# Tuning a minibinder against a UBC core domain

The target is a UBC core domain-containing protein from Spirurina, and the binder is an 84-residue helical minibinder. All structures and binding effects here are inferred by computation rather than observed.

Target sequence: MFIRRGVYVGAVLRFTLYLPDDFPSQKIPIVLFDEEVFHPHIEPATGELDLKRYFWDGWKPEKHHIYHILLIVQRTFFSFDADIASCVNKEAAKMLRDDREAFRLKAGEIIK

Starting binder: SPEGERAIRENRAFIISLSEEIVARMAKSADEKGGELTDEDFDAQVDAMDSAYDKMVAAGVSKSEAVAVLSQTQLYVMELFANN

Modelled complex:
């Protein structure tokens, strides 16, 4: 995904969607970003997107579909209505809350 | 999957048309909001995609084919919106 607008403008985002071997099951699929991304909902050590906040009760095959995960990926990079209370990257979440411009500058520099 | 790849190929015009409609709506909302989308925009988009899924399944499209078509639609939306 090549981003031409917003906080991550100029970035090329590569991610891999990993389905568990027994999919569909109650196990939540995994999204890993290949690039380093500074974001409240992306684990800084691994690049994993936090999907538990959307699928906290597990994956429900009759109501949860792969396109829901892809919508969450887009939401992550284009919507910043931050829920800070359970963010996996608290430094990013605190910066987004306290100084949105500093967040934008740091996020843009790291993705480069 | 071969079944998903065939469904995407057979529904290319639908995927493009729906993707362009979604992107136009999201771009308009972003322009009105200073370049960002809100959680409400994405909640509405989830509802729209779920409605399309239900309609496809009701029309006899398999669940796996409906998911493949709508997943490709969302990938194309992300590409088009990012380029907008």

The binder lays its second and third helices against the target helix spanning Y67 to F78. Binder F42 and M78 nestle among target side chains, while binder Y53 meets target H65 and Y67. Around them, binder acids pair with target R5, R75 and R100.

Each trial mutates the template, meaning the best binder so far, and is compared with it.

## Trial 1: E to R at position 36, S to P at 71, F to P at 81

Binder E36 forms a salt bridge with target R100, S71 hydrogen-bonds to the backbone of target Y67, and F81 rests on target R5 and F78. The predicted effect is reduced target engagement.

The pose shifts. Binder R36 pairs with target D81 but faces the like charge of R100, and both prolines lose their predecessors' contacts. Proline lacks a backbone hydrogen-bond donor, so it may also distort the third helix.

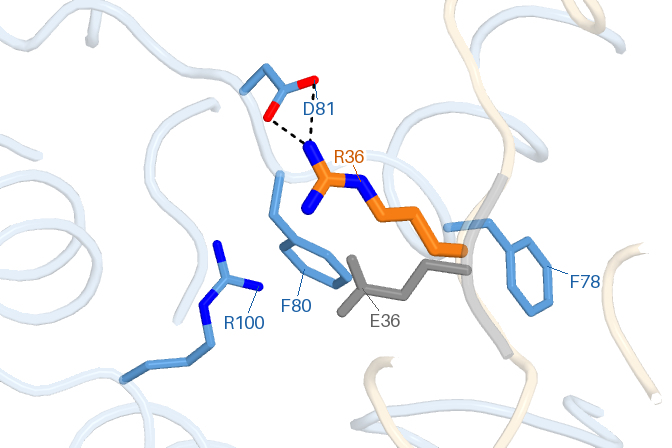
E to R at position 36 near target F80, D81 and R100, with the old side chain gray, the new one orange and target residues blue. Dashes in these pictures mark polar contacts in a single prediction; a bond that most other predictions lack is treated as absent in the text.

## Trial 2: F to L at position 42, Y to L at 53, A to K at 82

Binder F42 spans target Q74, R75, F78 and S79, Y53 lies against target H65 and Y67, and A82 shares a backbone hydrogen bond with target R4. This variant is predicted to bind more weakly than the template.

Binder L53 keeps its partners, but L42 reaches only target R75, and K82 loses the backbone bond. Reduced coverage at 42 is a plausible contributor.

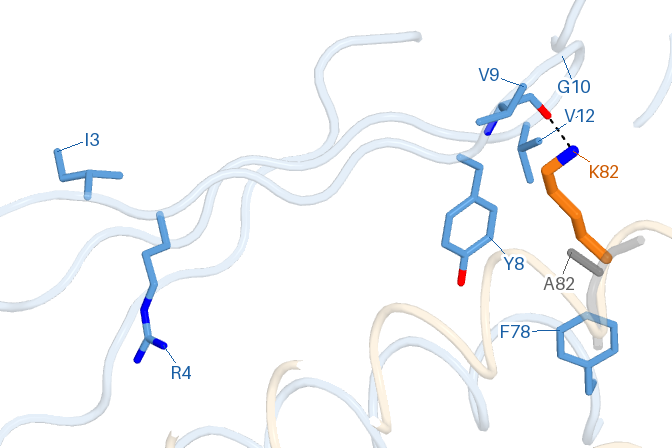
A to K at position 82 near target R4, Y8 and V9.

## Trial 3: D to K at position 31, F to M at 42, V to A at 67

Binder D31 pairs with target R5, F42 covers the target from Q74 to S79, and V67 touches target H65. The computed outcome is no real change in binding.

Binder K31 loses the salt bridge and A67 only grazes the target, suggesting that neither original contact is essential. Flexible M42 holds target Q74 and R75, and may partly stand in for the ring.

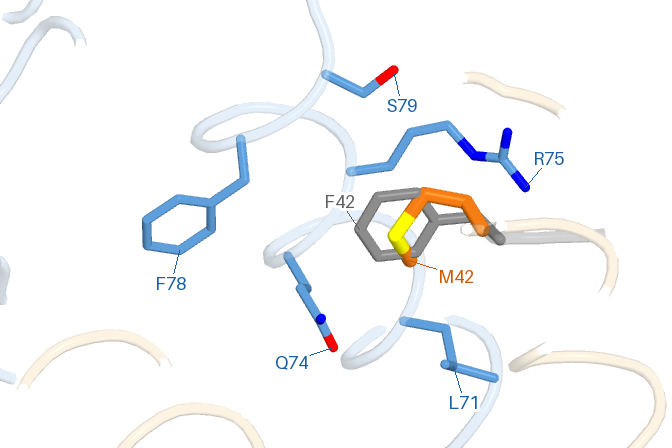
F to M at position 42 near target Q74, R75 and F78.

## Trial 4: M to P at position 26, D to Y at 31, Y to E at 53

Binder M26 brushes target Q74, D31 pairs with target R5, and Y53 sits against target H65 and Y67. These mutations are predicted to be detrimental to binding.

Binder P26 and Y31 make no lasting contact. E53 hydrogen-bonds to both of the tyrosine's partners, but that may not repay the cost of sheltering a charge from water. Proline could also disturb the first helix.

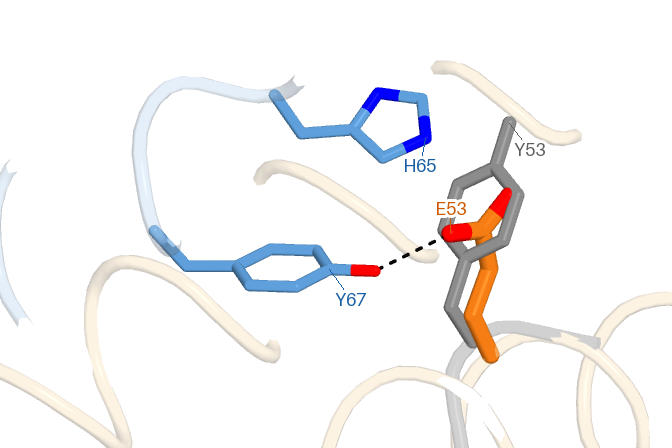
Y to E at position 53 beside target H65 and Y67.

## Trial 5: T to Y at position 38, F to E at 42, D to W at 50

Binder T38 grazes target S79 and D81, F42 lies across target Q74 to S79, and D50 hydrogen-bonds to target Y67 and H68. Modelled engagement falls sharply.

No reliable pose emerges, so new contacts cannot be read. A charge in place of the hydrophobic ring at 42 is a likely culprit, though either bulky newcomer could also interfere.

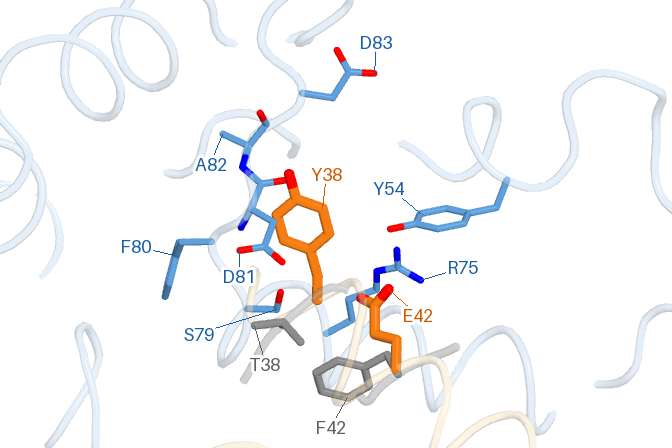
F to E at position 42 and T to Y at 38, laid onto the template's pose near target Y54, R75, S79 and D81.

## Trial 6: E to G at position 36, Q to M at 74, A to K at 82

Binder E36 contacts target F80 and R100, and A82 bonds to the backbone of target R4. Binder Q74 touches target L70 and L71 and hydrogen-bonds to the target's own Q74. The variant is a weaker predicted binder.

Binder K82 still bonds to target R4, but M74 cannot keep the glutamine's hydrogen bond. G36 loses contact and neighbouring L37 releases target F78, perhaps because glycine loosens the loop.

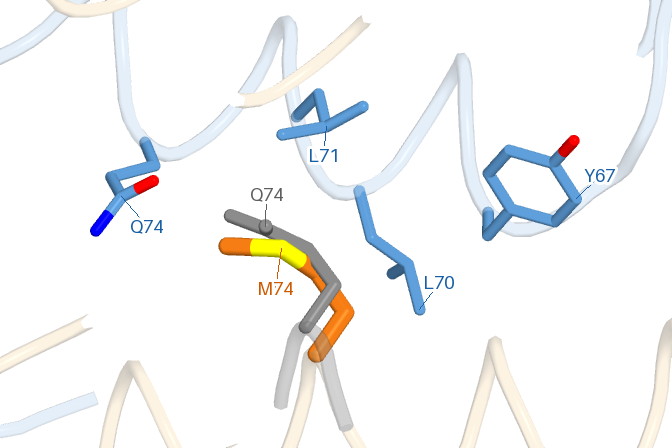
Q to M at position 74 near target L70, L71 and Q74.

## Trial 7: E to D at position 36, Y to W at 53, L to F at 70

Binder E36 reaches target F80 and R100, while Y53 and L70 both touch target Y67. The predicted outcome is essentially unchanged binding.

The shorter D36 loses its contacts, so the salt bridge to target R100 seems dispensable here. Binder W53 and F70 both stay on target Y67, and W53 hydrogen-bonds to target H65. This patch appears to have room for larger rings.

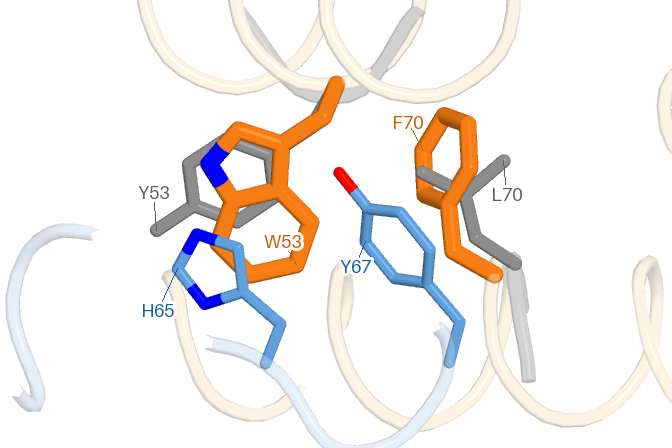
Y to W at position 53 and L to F at 70 beside target H65 and Y67.

## Trial 8: D to A at position 50, S to V at 71, V to I at 77

Binder D50 hydrogen-bonds to target Y67 and H68, S71 bonds to the backbone of target Y67, and V77 skims target Q74. The set is likely neutral for predicted binding.

Those hydrogen bonds disappear, while binder V71 settles against target I66 and Y67 and I77 remains marginal. New hydrophobic contact may offset the polar losses.

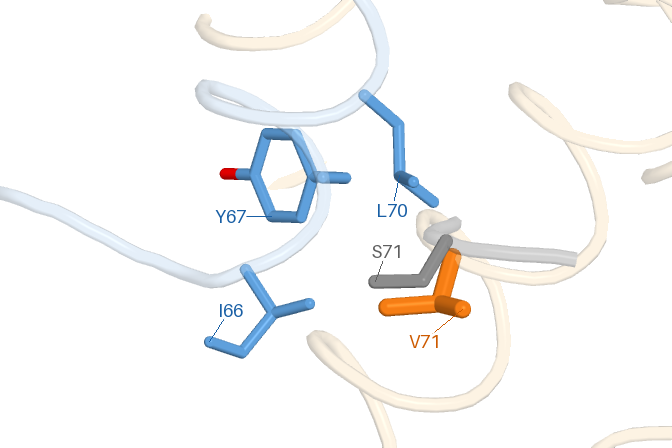
S to V at position 71 near target I66, Y67 and L70.

## Trial 9: Y to F at position 53, E to R at 65, N to Q at 84

Binder Y53 leans on target H65 and Y67, E65 has no regular partner, and N84 makes a backbone hydrogen bond with target R5. Predicted engagement improves, and this variant becomes the template.

Binder F53 keeps both partners, R65 stays clear, and Q84 only brushes target R5. Binder A82 also picks up target I3. Dropping the tyrosine hydroxyl may make the ring easier to bury, but the contacts do not single out a cause.

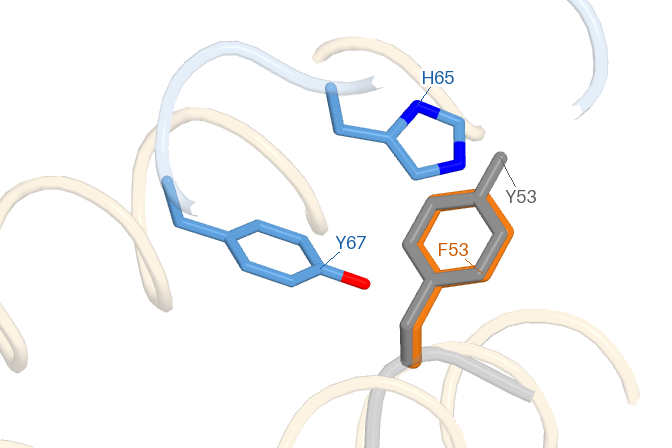
Y to F at position 53 beside target H65 and Y67.

## Trial 10: I to V at position 15, T to I at 73, V to I at 77

Binder I15 and T73 have no lasting target contact, and V77 skims target Q74. The variant is expected to bind more weakly than the template.

The replacements are just as peripheral, and contacts elsewhere are both gained and lost. The interface offers no clear explanation, though packing within the binder could be involved.

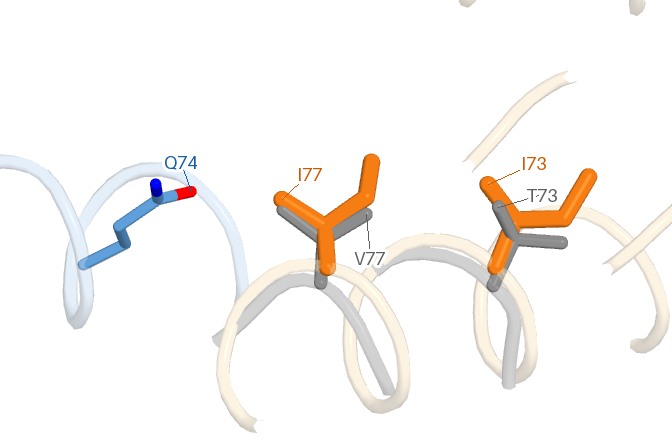
V to I at position 77 and T to I at 73, with target Q74.

## Trial 11: F to A at position 14, M to K at 26, A to K at 27

All these sites lie in the binder's first helix, and only M26 even brushes the target, at Q74. The outcome is a predicted gain in binding, and the variant becomes the template.

None of the new residues holds the target. Instead, binder F42 leaves target Q74 for Y54 and L71, L37 gains target R75, and D39 releases target S79. The benefit may come from indirect reseating, although a similar shift accompanies a predicted loss in trial 4.

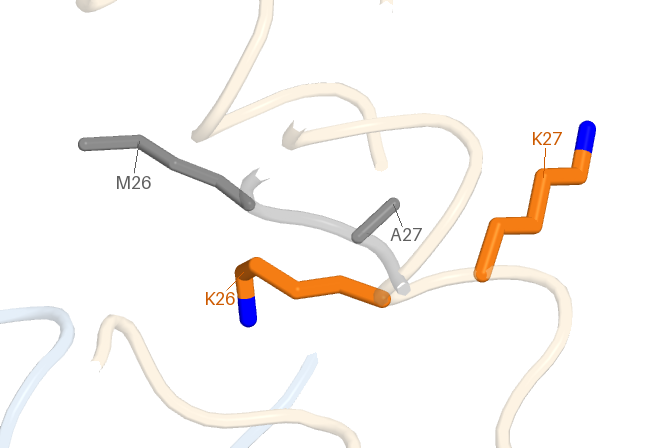
M to K at position 26 and A to K at 27, with the old binder laid onto the new pose and no target residue near enough to draw.

## Trial 12: I to V at position 15, K to M at 26, K to A at 27

Binder I15, K26 and K27 all lack steady target contacts. Trimming the first and reverting the others is predicted to harm binding.

Binder M26 and A27 graze the target, while F42 gives up target Y54 and L71 and returns to Q74. This fits a role for the lysines in seating the binder, but V15, shared with trial 10, could also be responsible.

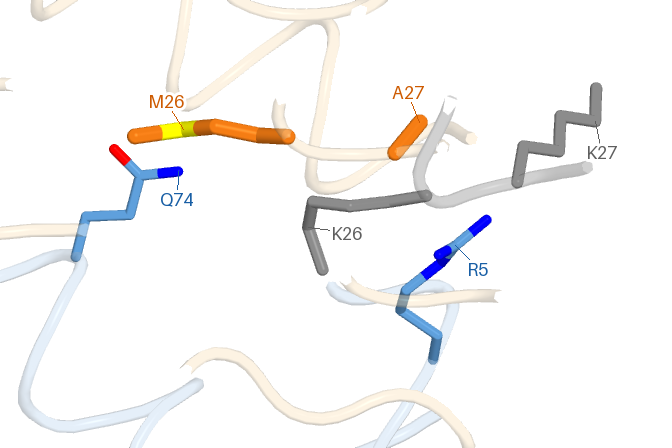
K to A at position 27 and K to M at 26 near target R5 and Q74, with the old binder laid onto the new pose.

## Trial 13: D to N at position 43, T to I at 73, V to I at 77

Binder D43, initially paired with target R75, has no steady partner in this template. Neither does T73, and V77 skims target Q74. Modelled engagement is comparable to the template's.

Contacts are essentially unchanged. With both isoleucines tolerated here, suspicion for trial 10 moves toward position 15, although the templates differ.

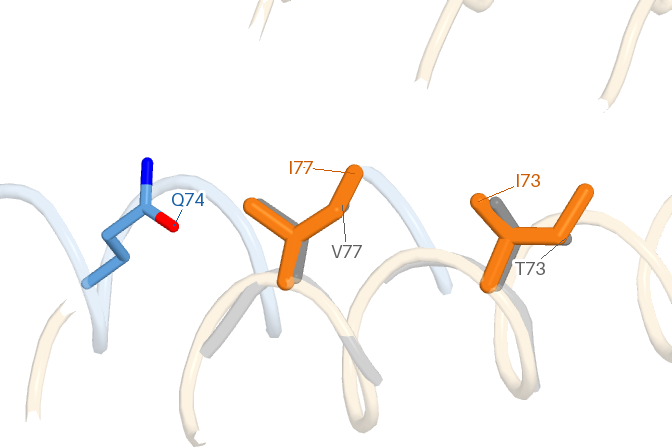
V to I at position 77 and T to I at 73, with target Q74.

## Trial 14: K to A at position 27, K to G at 28, V to I at 77

Binder K27 and K28 stand clear of the target, and V77 is at the fringe of target Q74. The variant is about equal to the template in predicted binding.

No contact changes appreciably. K27 thus seems dispensable, leaving positions 15 and 26 as likelier explanations for trial 12.

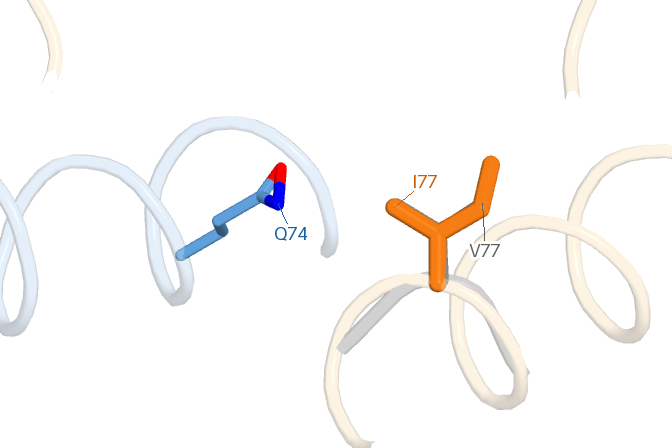
V to I at position 77 beside target Q74.

## Trial 15: F to L at position 42, F to Y at 53, M to F at 78

Binder F42 now spans target Y54, L71, I72 and R75, and F53 meets target H65 and Y67. Binder M78 sits among target M1, F15, L70, V73 and Q74. The computed outcome is a loss of binding.

Binder L42 again reaches only target R75, while Y53 keeps its partners. F78 loses target F15, perhaps because a rigid ring cannot thread into the pocket as methionine does. Any of these changes could contribute.

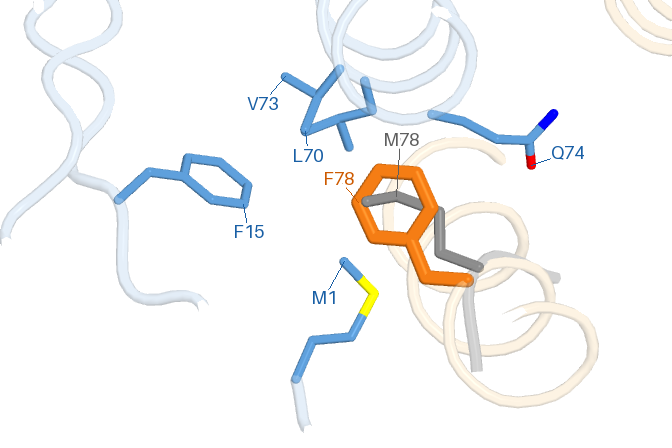
M to F at position 78 among target M1, F15, L70, V73 and Q74.

## Trial 16: Q to L at position 74, M to V at 78, N to D at 83

Binder Q74 hydrogen-bonds to target Q74, M78 reaches into the pocket by target F15, and N83 hydrogen-bonds to target R4. These mutations are likely detrimental to predicted binding.

Binder D83 gains a salt bridge with target R4, but L74 loses the hydrogen bond, and the short V78 loses target F15, L70 and V73. The added charge pair apparently cannot make up for these losses.

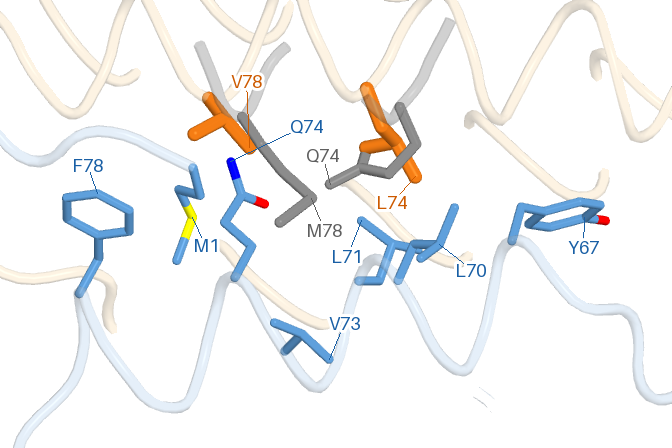
M to V at position 78 and Q to L at 74 near target M1, L70, V73 and Q74.

## The final design

The best design comes from trial 11 and is predicted to bind far better than the start, with a confidently modelled interface. It carries Y to F at position 53, E to R at 65, N to Q at 84, F to A at 14, M to K at 26 and A to K at 27.

Final binder: SPEGERAIRENRAAIISLSEEIVARKKKSADEKGGELTDEDFDAQVDAMDSAFDKMVAAGVSKSRAVAVLSQTQLYVMELFANQ

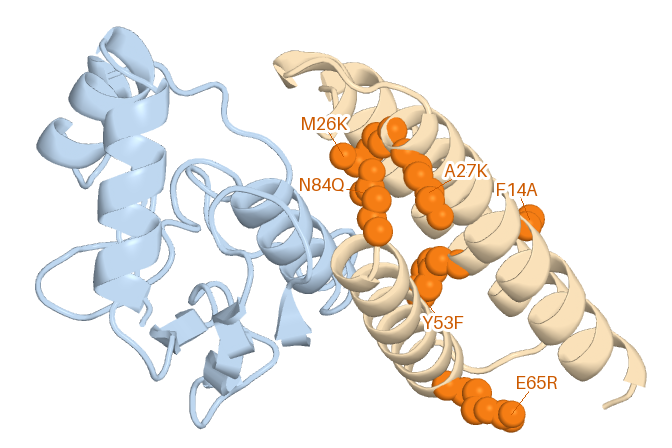
The final complex, with the target pale blue, the binder pale orange and side chains that differ from the start as orange spheres.

## What this target wants

Because the mutations come in groups, these preferences are inferences. The predictions favor a broad hydrophobic side chain at binder position 42, with phenylalanine covering target Y54, L71, I72 and R75. They favor a long, flexible methionine at 78 to reach target F15, and an aromatic ring at 53, preferably phenylalanine, against target H65 and Y67. Glutamine at 74 combines packing with a hydrogen bond to target Q74.

Binder L37, D39 and A82 secure the edges through target F78, R75 and R4, while the polar contacts of positions 31, 36, 50 and 71 look negotiable. Away from the interface, isoleucine at 15 and lysine at 26 seem worth keeping.

The predictions argue against prolines within the helices, acids at 42 or 53, leucine at 42, and short or rigid side chains at 78.